The target is a SnoaL-like domain from Micrococcaceae: MSVELPIAIQKAFDATNAGDSEAFVAAFAADGFINDWGRQLNGSAGIASWDQSDNIGKQASWEALSIETHGRGKYLVSIKTGGNGYNGVSPFVFTLAGDARDKIQSMVISAG

The starting binder is an antibody Fv: VH: EVQLLESGGGLVQPGGSLRLSCAASGFTNEDEVESWVRQAPGKGLEWVSAINISKGAIYYADSVKGRFTISRDNSKNTLYLQMNSLRAEDTAVYYCAKSELLKMYWGQGTLVTVSS VL: DIQMTQSPSSLSASVGDRVTITCRASQSDTYFLNWYQQKPGKAPKLLIYAGFFEPSGVPSRFSGSGSGTDFTLTISSLQPEDFATYYCQQLNWGKRWTFGQGTKVEIK

A model of the two together, with the target as the first chain:
């Protein structure tokens, strides 16, 4: 069963699954960030670094299994990650840029 | 339906040992954190120990480090807490707790009483 | 370790009142915070997870908010069944887990 994602988040999924690192980074706001298990990766450079070390650089694939929404552009997506790096299901919390909601402001990854 | 079923509580003398068990069922996410949380009579919740299955990391509260051992039998989907050198201040209801996609699920609790 | 400090430690309120309980983390990197309700003799019940998300079956009068170090549980219209103790919990993967000390809510 496919999960309907906000367009900003769908772009990150599409970029990851297509191996398009430029599109992946572009899905985030320029001052956005990823936090992966407490590792803070800020701005386009930090996001690109994570993409190489943990995502497209590991030929990751993402499958959304569920989505929960809260308020103004906060989403909890359970993502099944495949590829040559981490494989498993993890909660990803996305916060979208507030005004237009067209970019990811933050993506926070945690286990269980 | 997710379930956590604790067992192994009871009355024990100071210096004694007990092993608590927590059988889990209905969970589907293998990247999970399982923990023990205790509550002394009339007091707040106190985290005791946790295991992150996917990262292989084990953590203990300072108050139990060296005396308690958390472990897991994956074939039985069962979490354990081996409690040694028990003290009166270890008297509490012990809850098994498991997170699945950040939703925390709790067992019913099992009472451990450490008394002469 | 991240320490979680709740305020107030207790309160009394009337049915229908708006009740606010706050939880302050000692560090600003607290991204995952849960709220629990616990009634006497019962296990804690999850009210809010991952900072702001409400599980199915939790009444809509409960909401979470906050950012940085300051987080709030709000009960928009207190009901008689809301008598309980409320706890916040920080979920910092890779560090020790901590609970706030609790807030006892009594109905006048």
């Amino acid at each position: 069963m496919s999960v309907e994602l906000p367009i900003a988040i769908q772009k990150a999924f599409d970029a990851t699954n297509a191996g398009d690192s430029e599109a992946f980074v572009a899905a985030f706001a320029a001052d956005g960030f990823i936090n992966d298990w407490g590792r803070q990766l800020n701005g386009s450079a930090g996001i690109a670094s994570w993409d190489q070390s943990d995502n497209i650089g590991k030929q990751a694939s993402w499958e959304a299994l569920s989505i929960e929404t809260h308020g103004r552009g906060k989403y909890l997506v359970s993502i099944k990650t495949g590829g040559n790096g981490y494989n498993g299901v993890s909660p990803f919390v996305f916060t979208l840029a507030g005004d237009a909601r067209d970019k990811i402001q933050s993506m926070v990854i945690s286990a269980g | 339906e997710v379930q956590l079923l604790e067992s192994g509580g009871g009355l024990v003398q100071p210096g004694g040992s007990l092993r608590l068990s927590c059988a889990a069922s209905g969970f589907t996410n293998e990247d999970e954190v399982e923990s023990w949380v205790r509550q002394a009579p009339g007091k707040g919740l106190e985290w005791v120990s946790a295991i992150n299955i996917s990262k292989g990391a084990i953590y203990y509260a300072d108050s139990v480090k060296g005396r308690f051992t958390i472990s897991r039998d994956n074939s039985k989907n069962t979490l354990y807490l081996q409690m040694n050198s028990l003290r009166a201040e270890d008297t509490a209801v012990y809850y098994c707790a498991k997170s699945e996609l950040l939703k925390m699920y709790w067992g019913q609790g099992t009472l451990v009483t450490v008394s002469s | 370790d991240i320490q979680m400090t709740q305020s107030p430690s207790s309160l009394s309120a009337s049915v229908g009142d708006r009740v606010t309980i706050t939880c302050r983390a000692s560090q600003s990197d607290t991204y995952f915070l849960n709220w629990y309700q616990q009634k006497p003799g019962k296990a804690p019940k999850l009210l809010i997870y991952a900072g702001f998300f409400e599980p199915s079956g939790v009444p809509s009068r409960f909401s979470g908010s906050g950012s940085g170090t300051d987080f709030t549980l709000t009960i928009s219209s207190l009901q008689p069944e809301d008598f309980a103790t409320y706890y916040c919990q920080q979920l910092n993967w890779g560090k020790r887990w901590t609970f706030g000390q609790g807030t006892k809510v009594e109905i006048k």

H: and L: mark heavy- and light-chain residues, numbered sequentially along each chain; unprefixed residues in contacts belong to the target. All structures and binding effects here come from computation rather than experiment.

The site is mostly strands, bordered by loops carrying Trp37, Tyr86 and the terminal Ala111 and Gly112. At the start, CDR-L2 lies against Glu68, His70 and Lys74 to Leu76, CDR-L1 covers Val108, CDR-H3 meets Pro91, and CDR-H2 and CDR-L3 share Trp37.

## Variant 1

Mutating H:Asn52 to Phe and L:Phe53 to Ile makes predicted affinity much lower, and no reliable pose emerges. L:Phe53 lies across Glu68 to His70 and Lys74 to Leu76, a broad patch that Ile may cover poorly. Added bulk at H:52, against Trp37, could equally be responsible.

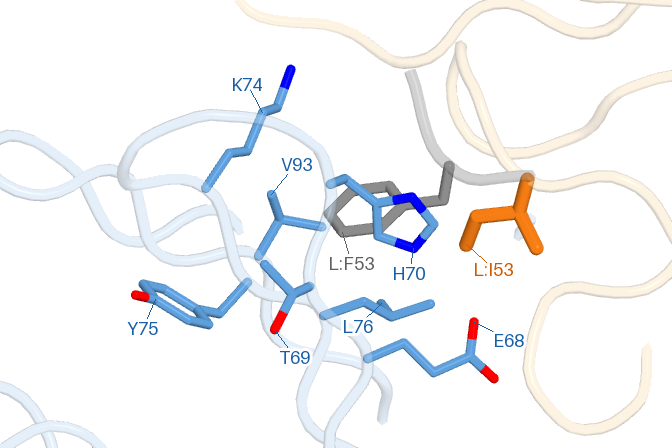
L:Phe53 to Ile near Glu68, His70 and Leu76, with the old side chain gray, the new one orange and target residues blue. These views use one predicted model apiece and draw its polar contacts as dashes; the discussion ignores those that don't recur across predictions.

## Variant 2

With H:Glu32 to Asp and H:Lys55 to Arg, predicted affinity is higher, and this becomes the running best. Neither contact changes much: H:32 still grazes Gly112 and H:55 still rests on Trp37. The gain may come from CDR-H3, where H:Ser99 now packs against Gly112 and H:Glu100 and H:Leu101 form backbone hydrogen bonds with it.

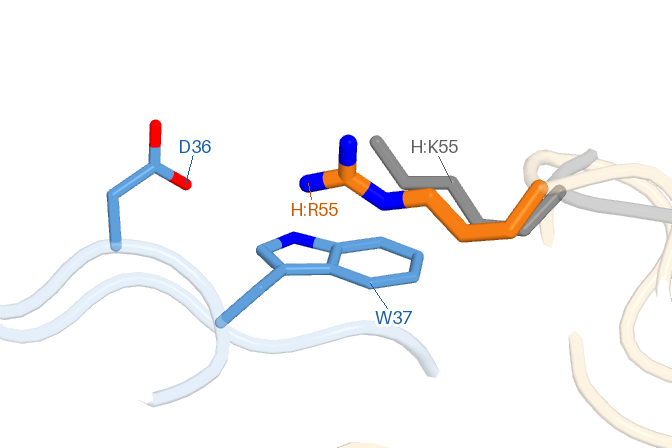
H:Lys55 to Arg beside Asp36 and Trp37.

## Variant 3

H:Glu100 to Ile and L:Tyr31 to Val leave predicted affinity about the same, and are not kept. Val holds Val108 but gives up the tyrosine's contacts with Phe33, Asn35 and Gln40, while H:100 loses its backbone bond to Gly112. New contacts may compensate: H:Asp31 reaches Ala111 and Gly112, and H:Leu102 meets Leu76.

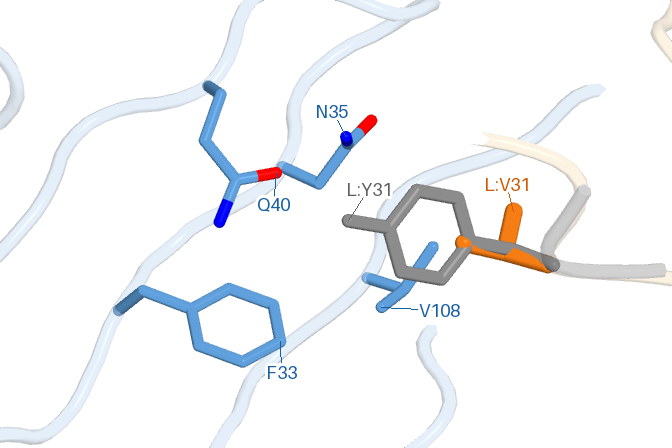
L:Tyr31 to Val among Phe33, Asn35, Gln40 and Val108.

## Variant 4

Changing H:Asp32 to Asn and H:Val33 to Leu gives lower predicted affinity. Both original residues lightly touch the target's terminus, and neither replacement stays in contact. H:Ser99 also stops packing against Gly112, suggesting that these CDR-H1 positions help seat the neighbouring loop.

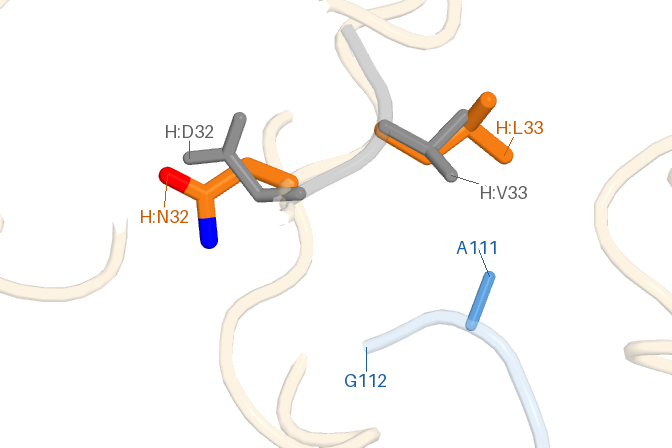
H:Val33 to Leu and H:Asp32 to Asn near Ala111 and Gly112.

## Variant 5

This variant combines H:Leu102 to Ile with L:Phe32 to Arg. Predicted affinity is far lower, with no dependable model of the complex. H:Leu102 sits on Pro91 and bonds to Gly112 through its backbone, an arrangement that branching near the main chain might disturb. Arg, meanwhile, would bring a charge onto Val93 and Val108, where the phenyl ring packs.

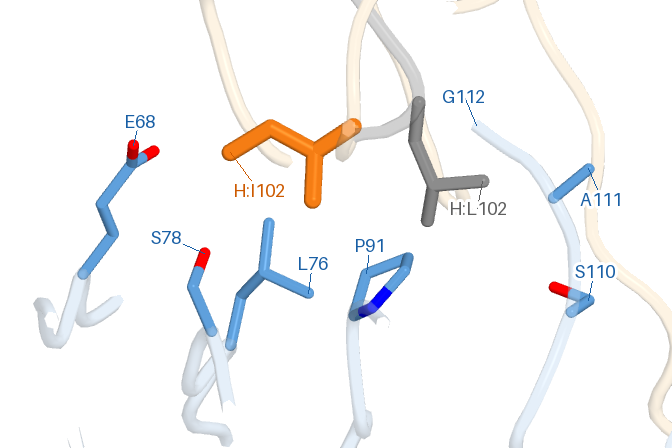
H:Leu102 to Ile near Pro91, Ser110 and Gly112.

## Variant 6

After H:Leu101 to Tyr and L:Phe52 to Leu, predicted affinity is again much lower and the binder's placement is uncertain. Tyr may be too large for the leucine's place against Ser78 and Pro91. Leu at L:52 also removes the ring lying against His70 and Lys74, and the two effects cannot be separated.

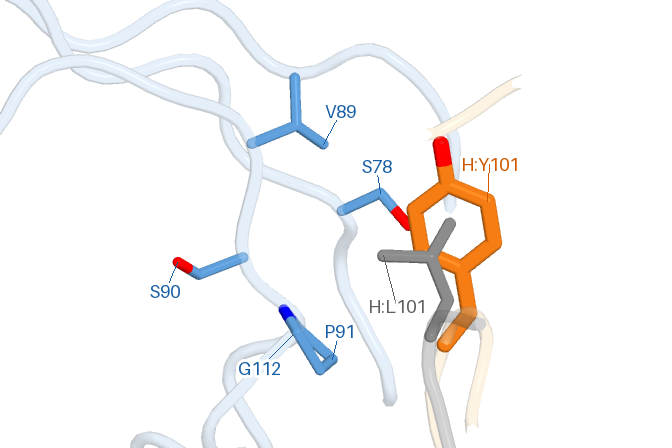
H:Leu101 to Tyr beside Ser78, Pro91 and Gly112.

## Variant 7

L:Phe32 to Leu and L:Trp93 to Val leave predicted affinity essentially unchanged, so the running best stands. Leu keeps Val93 and Val108 but not Ser110, and Val loses the indole's contacts with Asn35, Trp37, Gly38 and Ser110. CDR-H3 trades some hold on Gly112 for contacts with Ser110 and Ala111, perhaps offsetting the losses.

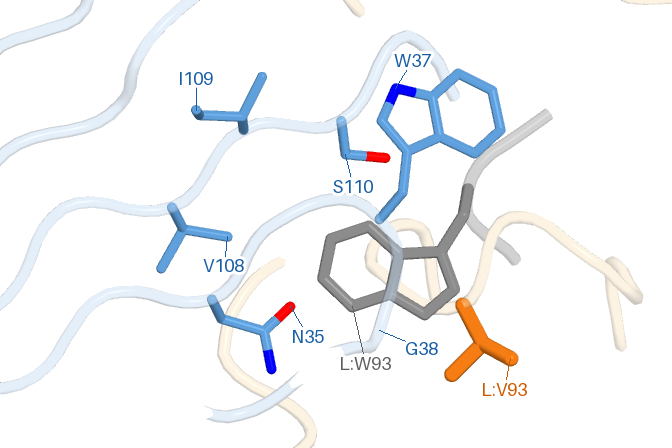
L:Trp93 to Val near Asn35, Trp37, Gly38 and Ser110.

## Variant 8

The mutations are H:Asp31 to Asn, H:Ser54 to Gly, L:Phe32 to Leu and L:Tyr49 to Arg. Predicted affinity is higher, and all four are carried forward.

H:Asn31 exchanges the aspartate's hydrogen bond to Tyr86 for bonds to Ser90 and the backbones of Ser110 and Gly112, and packs against Ala111. Its amide can donate hydrogen bonds as well as accept them, which plausibly suits this spot. L:Arg49 gives up packing on Leu76 but turns a hydrogen bond with Glu68 into a salt bridge. L:Leu32 retains both valines, and H:Gly54 sheds only a glancing contact with Tyr86. No single mutation can take the credit.

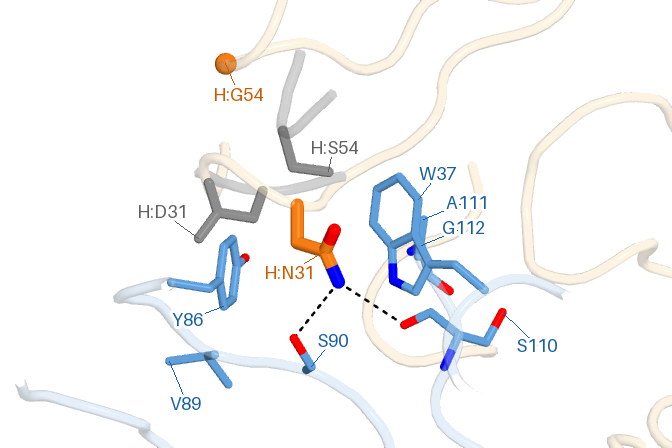
H:Asp31 to Asn and H:Ser54 to Gly near Tyr86, Ser90 and Ser110 to Gly112.

## Variant 9

H:Ala57 to Leu together with H:Ser99 to Leu yields higher predicted affinity and a new running best. H:Leu57 reaches Trp37, which alanine did not. H:Leu99 still packs against Gly112, though without the serine's hydrogen bond, and H:Leu101 and H:Leu102 add packing on Pro91 and Ser110, respectively. The extra packing seems to outweigh the lost hydrogen bonding.

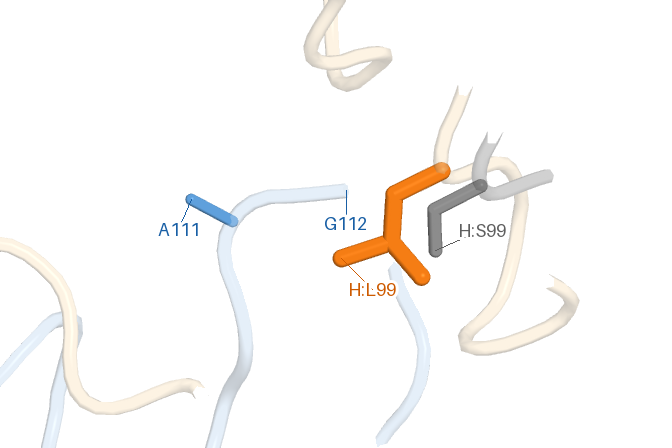
H:Ser99 to Leu beside Ala111 and Gly112.

## Variant 10

When H:Arg55 goes to Ser and H:Leu99 to Lys, predicted affinity is far lower and no convincing pose is found. Ser is probably too short to replace the arginine against Trp37, while Lys may put a poorly solvated charge where leucine meets Gly112.

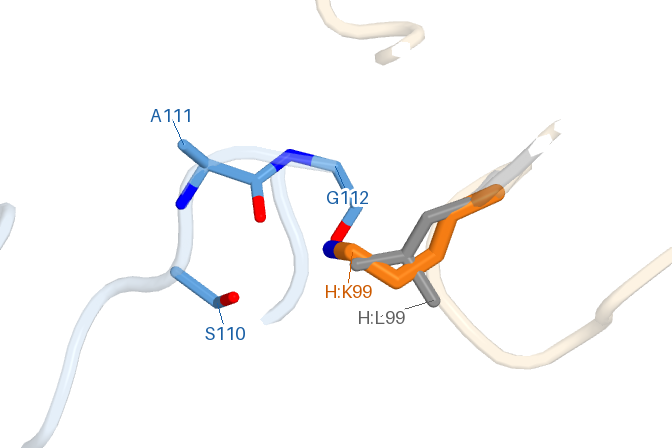
H:Leu99 to Lys near Ser110 to Gly112, with the variant laid onto the earlier design's pose.

## Variant 11

H:Asp32 to Asn, H:Arg55 to Lys, H:Leu102 to Gly and L:Phe52 to Gly make predicted affinity much lower, leaving the pose unresolved. Lys already packed against Trp37 in the starting design, so the glycines are likelier causes. They strip away the side chains covering Pro91 and Ser110, and His70 and Lys74, and may loosen both loops.

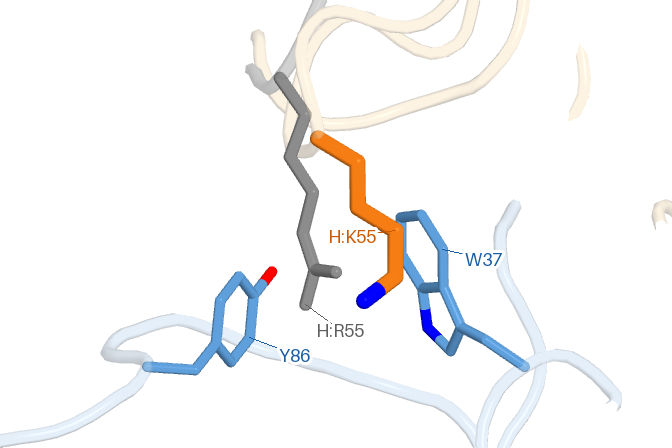
H:Arg55 to Lys near Trp37 and Tyr86, with the variant laid onto the earlier design's pose.

## Variant 12

Here H:Leu99 goes to Ile, H:Leu102 to Tyr, L:Leu32 to Val and L:Arg49 to Tyr. Predicted affinity is far lower. H:Tyr102 looks well engaged, hydrogen bonding to the backbones of Pro91 and Ser110, and H:Ile99 keeps Gly112. However, H:Leu101 leaves Val89 and Ser90, and H:Asn31 loses its Ser90 bond, as though the ring displaces its neighbours. L:Val32 only brushes Val108 and Ser110, and the Glu68 salt bridge reverts to a hydrogen bond.

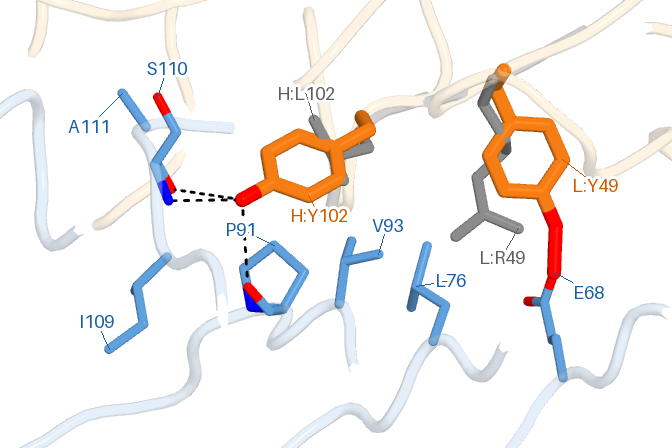
H:Leu102 to Tyr and L:Arg49 to Tyr near Glu68, Leu76, Pro91 and Ser110.

## Variant 13

Pairing H:Leu99 to Arg with H:Leu102 to Met also gives much lower predicted affinity. H:Arg99 stays against Gly112, but H:Met102 moves to Leu76, abandoning Pro91, Ser110 and the Gly112 backbone bond. A new salt bridge from H:Arg55 to Asp36 apparently cannot make up for this.

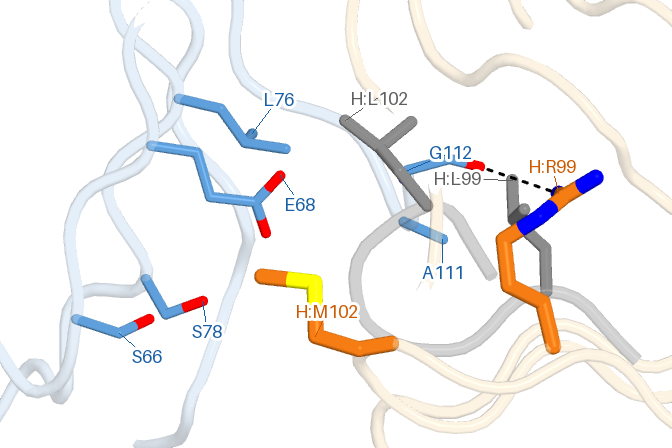
H:Leu102 to Met and H:Leu99 to Arg near Leu76 and Gly112, with the old binder laid onto the new pose.

## Variant 14

With H:Leu101 to Arg, L:Tyr31 to Gly, L:Phe52 to Ile and L:Trp93 to Tyr, predicted affinity is lower. H:Arg101 hydrogen bonds to Ser66, Ser78 and Gly112 instead of packing along Val89 to Pro91. L:Ile52 keeps Lys74 but loses His70, and neither L:Gly31 nor L:Tyr93 holds a lasting contact. The new polar bonds seem a poor trade for so much packing.

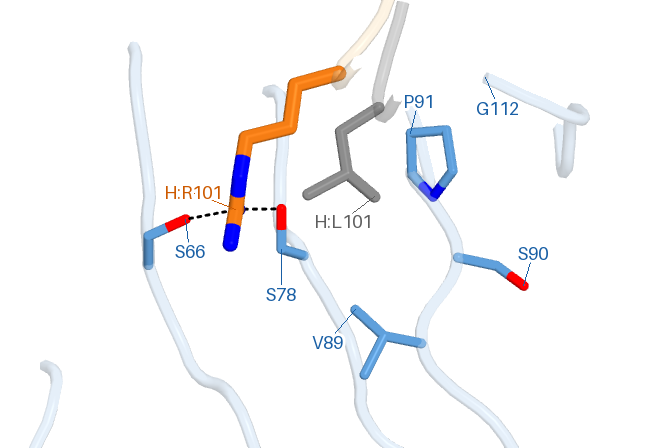
H:Leu101 to Arg near Ser66, Ser78 and Val89 to Pro91.

## Variant 15

H:Asn52 to Ser and L:Tyr31 to Asn give higher predicted affinity, and both are kept. H:Ser52 stays against Trp37, and H:Asn31 gains a hydrogen bond to that tryptophan, perhaps because serine leaves more room. L:Asn31 merely grazes Thr95, but L:Thr30 takes over the tyrosine's packing on Asn35 and Val108.

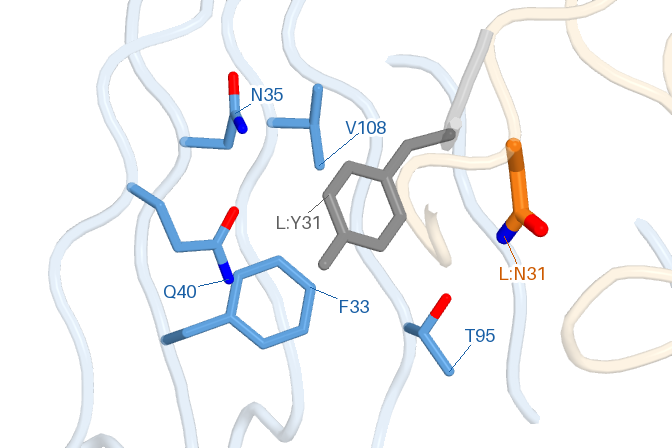
L:Tyr31 to Asn among Phe33, Asn35, Gln40, Thr95 and Val108.

## What the target wants

Variant 15 is the best design overall, with a confidently modelled interface and far higher predicted affinity than the start: VH: EVQLLESGGGLVQPGGSLRLSCAASGFTNENDVESWVRQAPGKGLEWVSAISIGRGLIYYADSVKGRFTISRDNSKNTLYLQMNSLRAEDTAVYYCAKLELLKMYWGQGTLVTVSS VL: DIQMTQSPSSLSASVGDRVTITCRASQSDTNLLNWYQQKPGKAPKLLIRAGFFEPSGVPSRFSGSGSGTDFTLTISSLQPEDFATYYCQQLNWGKRWTFGQGTKVEIK

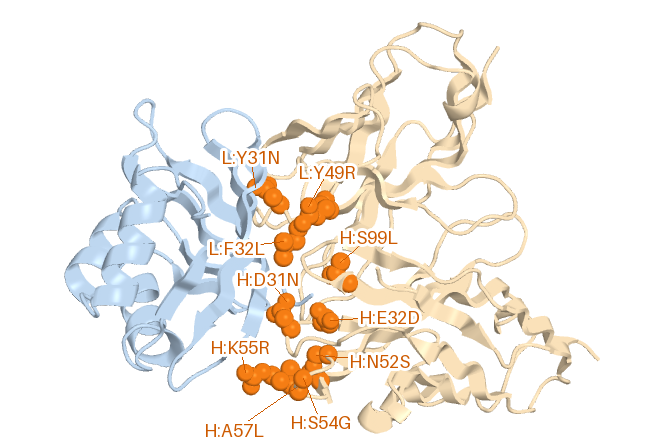
The whole final complex, with the target pale blue, the binder pale orange and side chains that differ from the start as orange spheres.

Mutations always came in groups, so preferences at single positions are inferences. The predictions favor leucines at H:99, H:101 and H:102, covering Val89 to Pro91, Ser110 and Gly112, with Asn at H:31 hydrogen bonding to Trp37, Ser90 and the terminal backbone. Asp at H:32 and Val at H:33 appear to support this arrangement, and a small H:52 suits Trp37. H:Arg55 and H:Leu57 remain, though neither is among the final contacts.

On the light chain, they favor phenylalanines at L:52 and L:53 over His70 and Lys74, Arg at L:49 opposite Glu68, and Leu or Phe at L:32 against Val108. L:31 needs no aromatic ring, and L:Trp93 can be traded without predicted gain.

The changes to avoid are replacing the CDR-H3 leucines, shrinking the CDR-L2 rings and putting a charge at L:32, since every variant that does so has lower predicted affinity.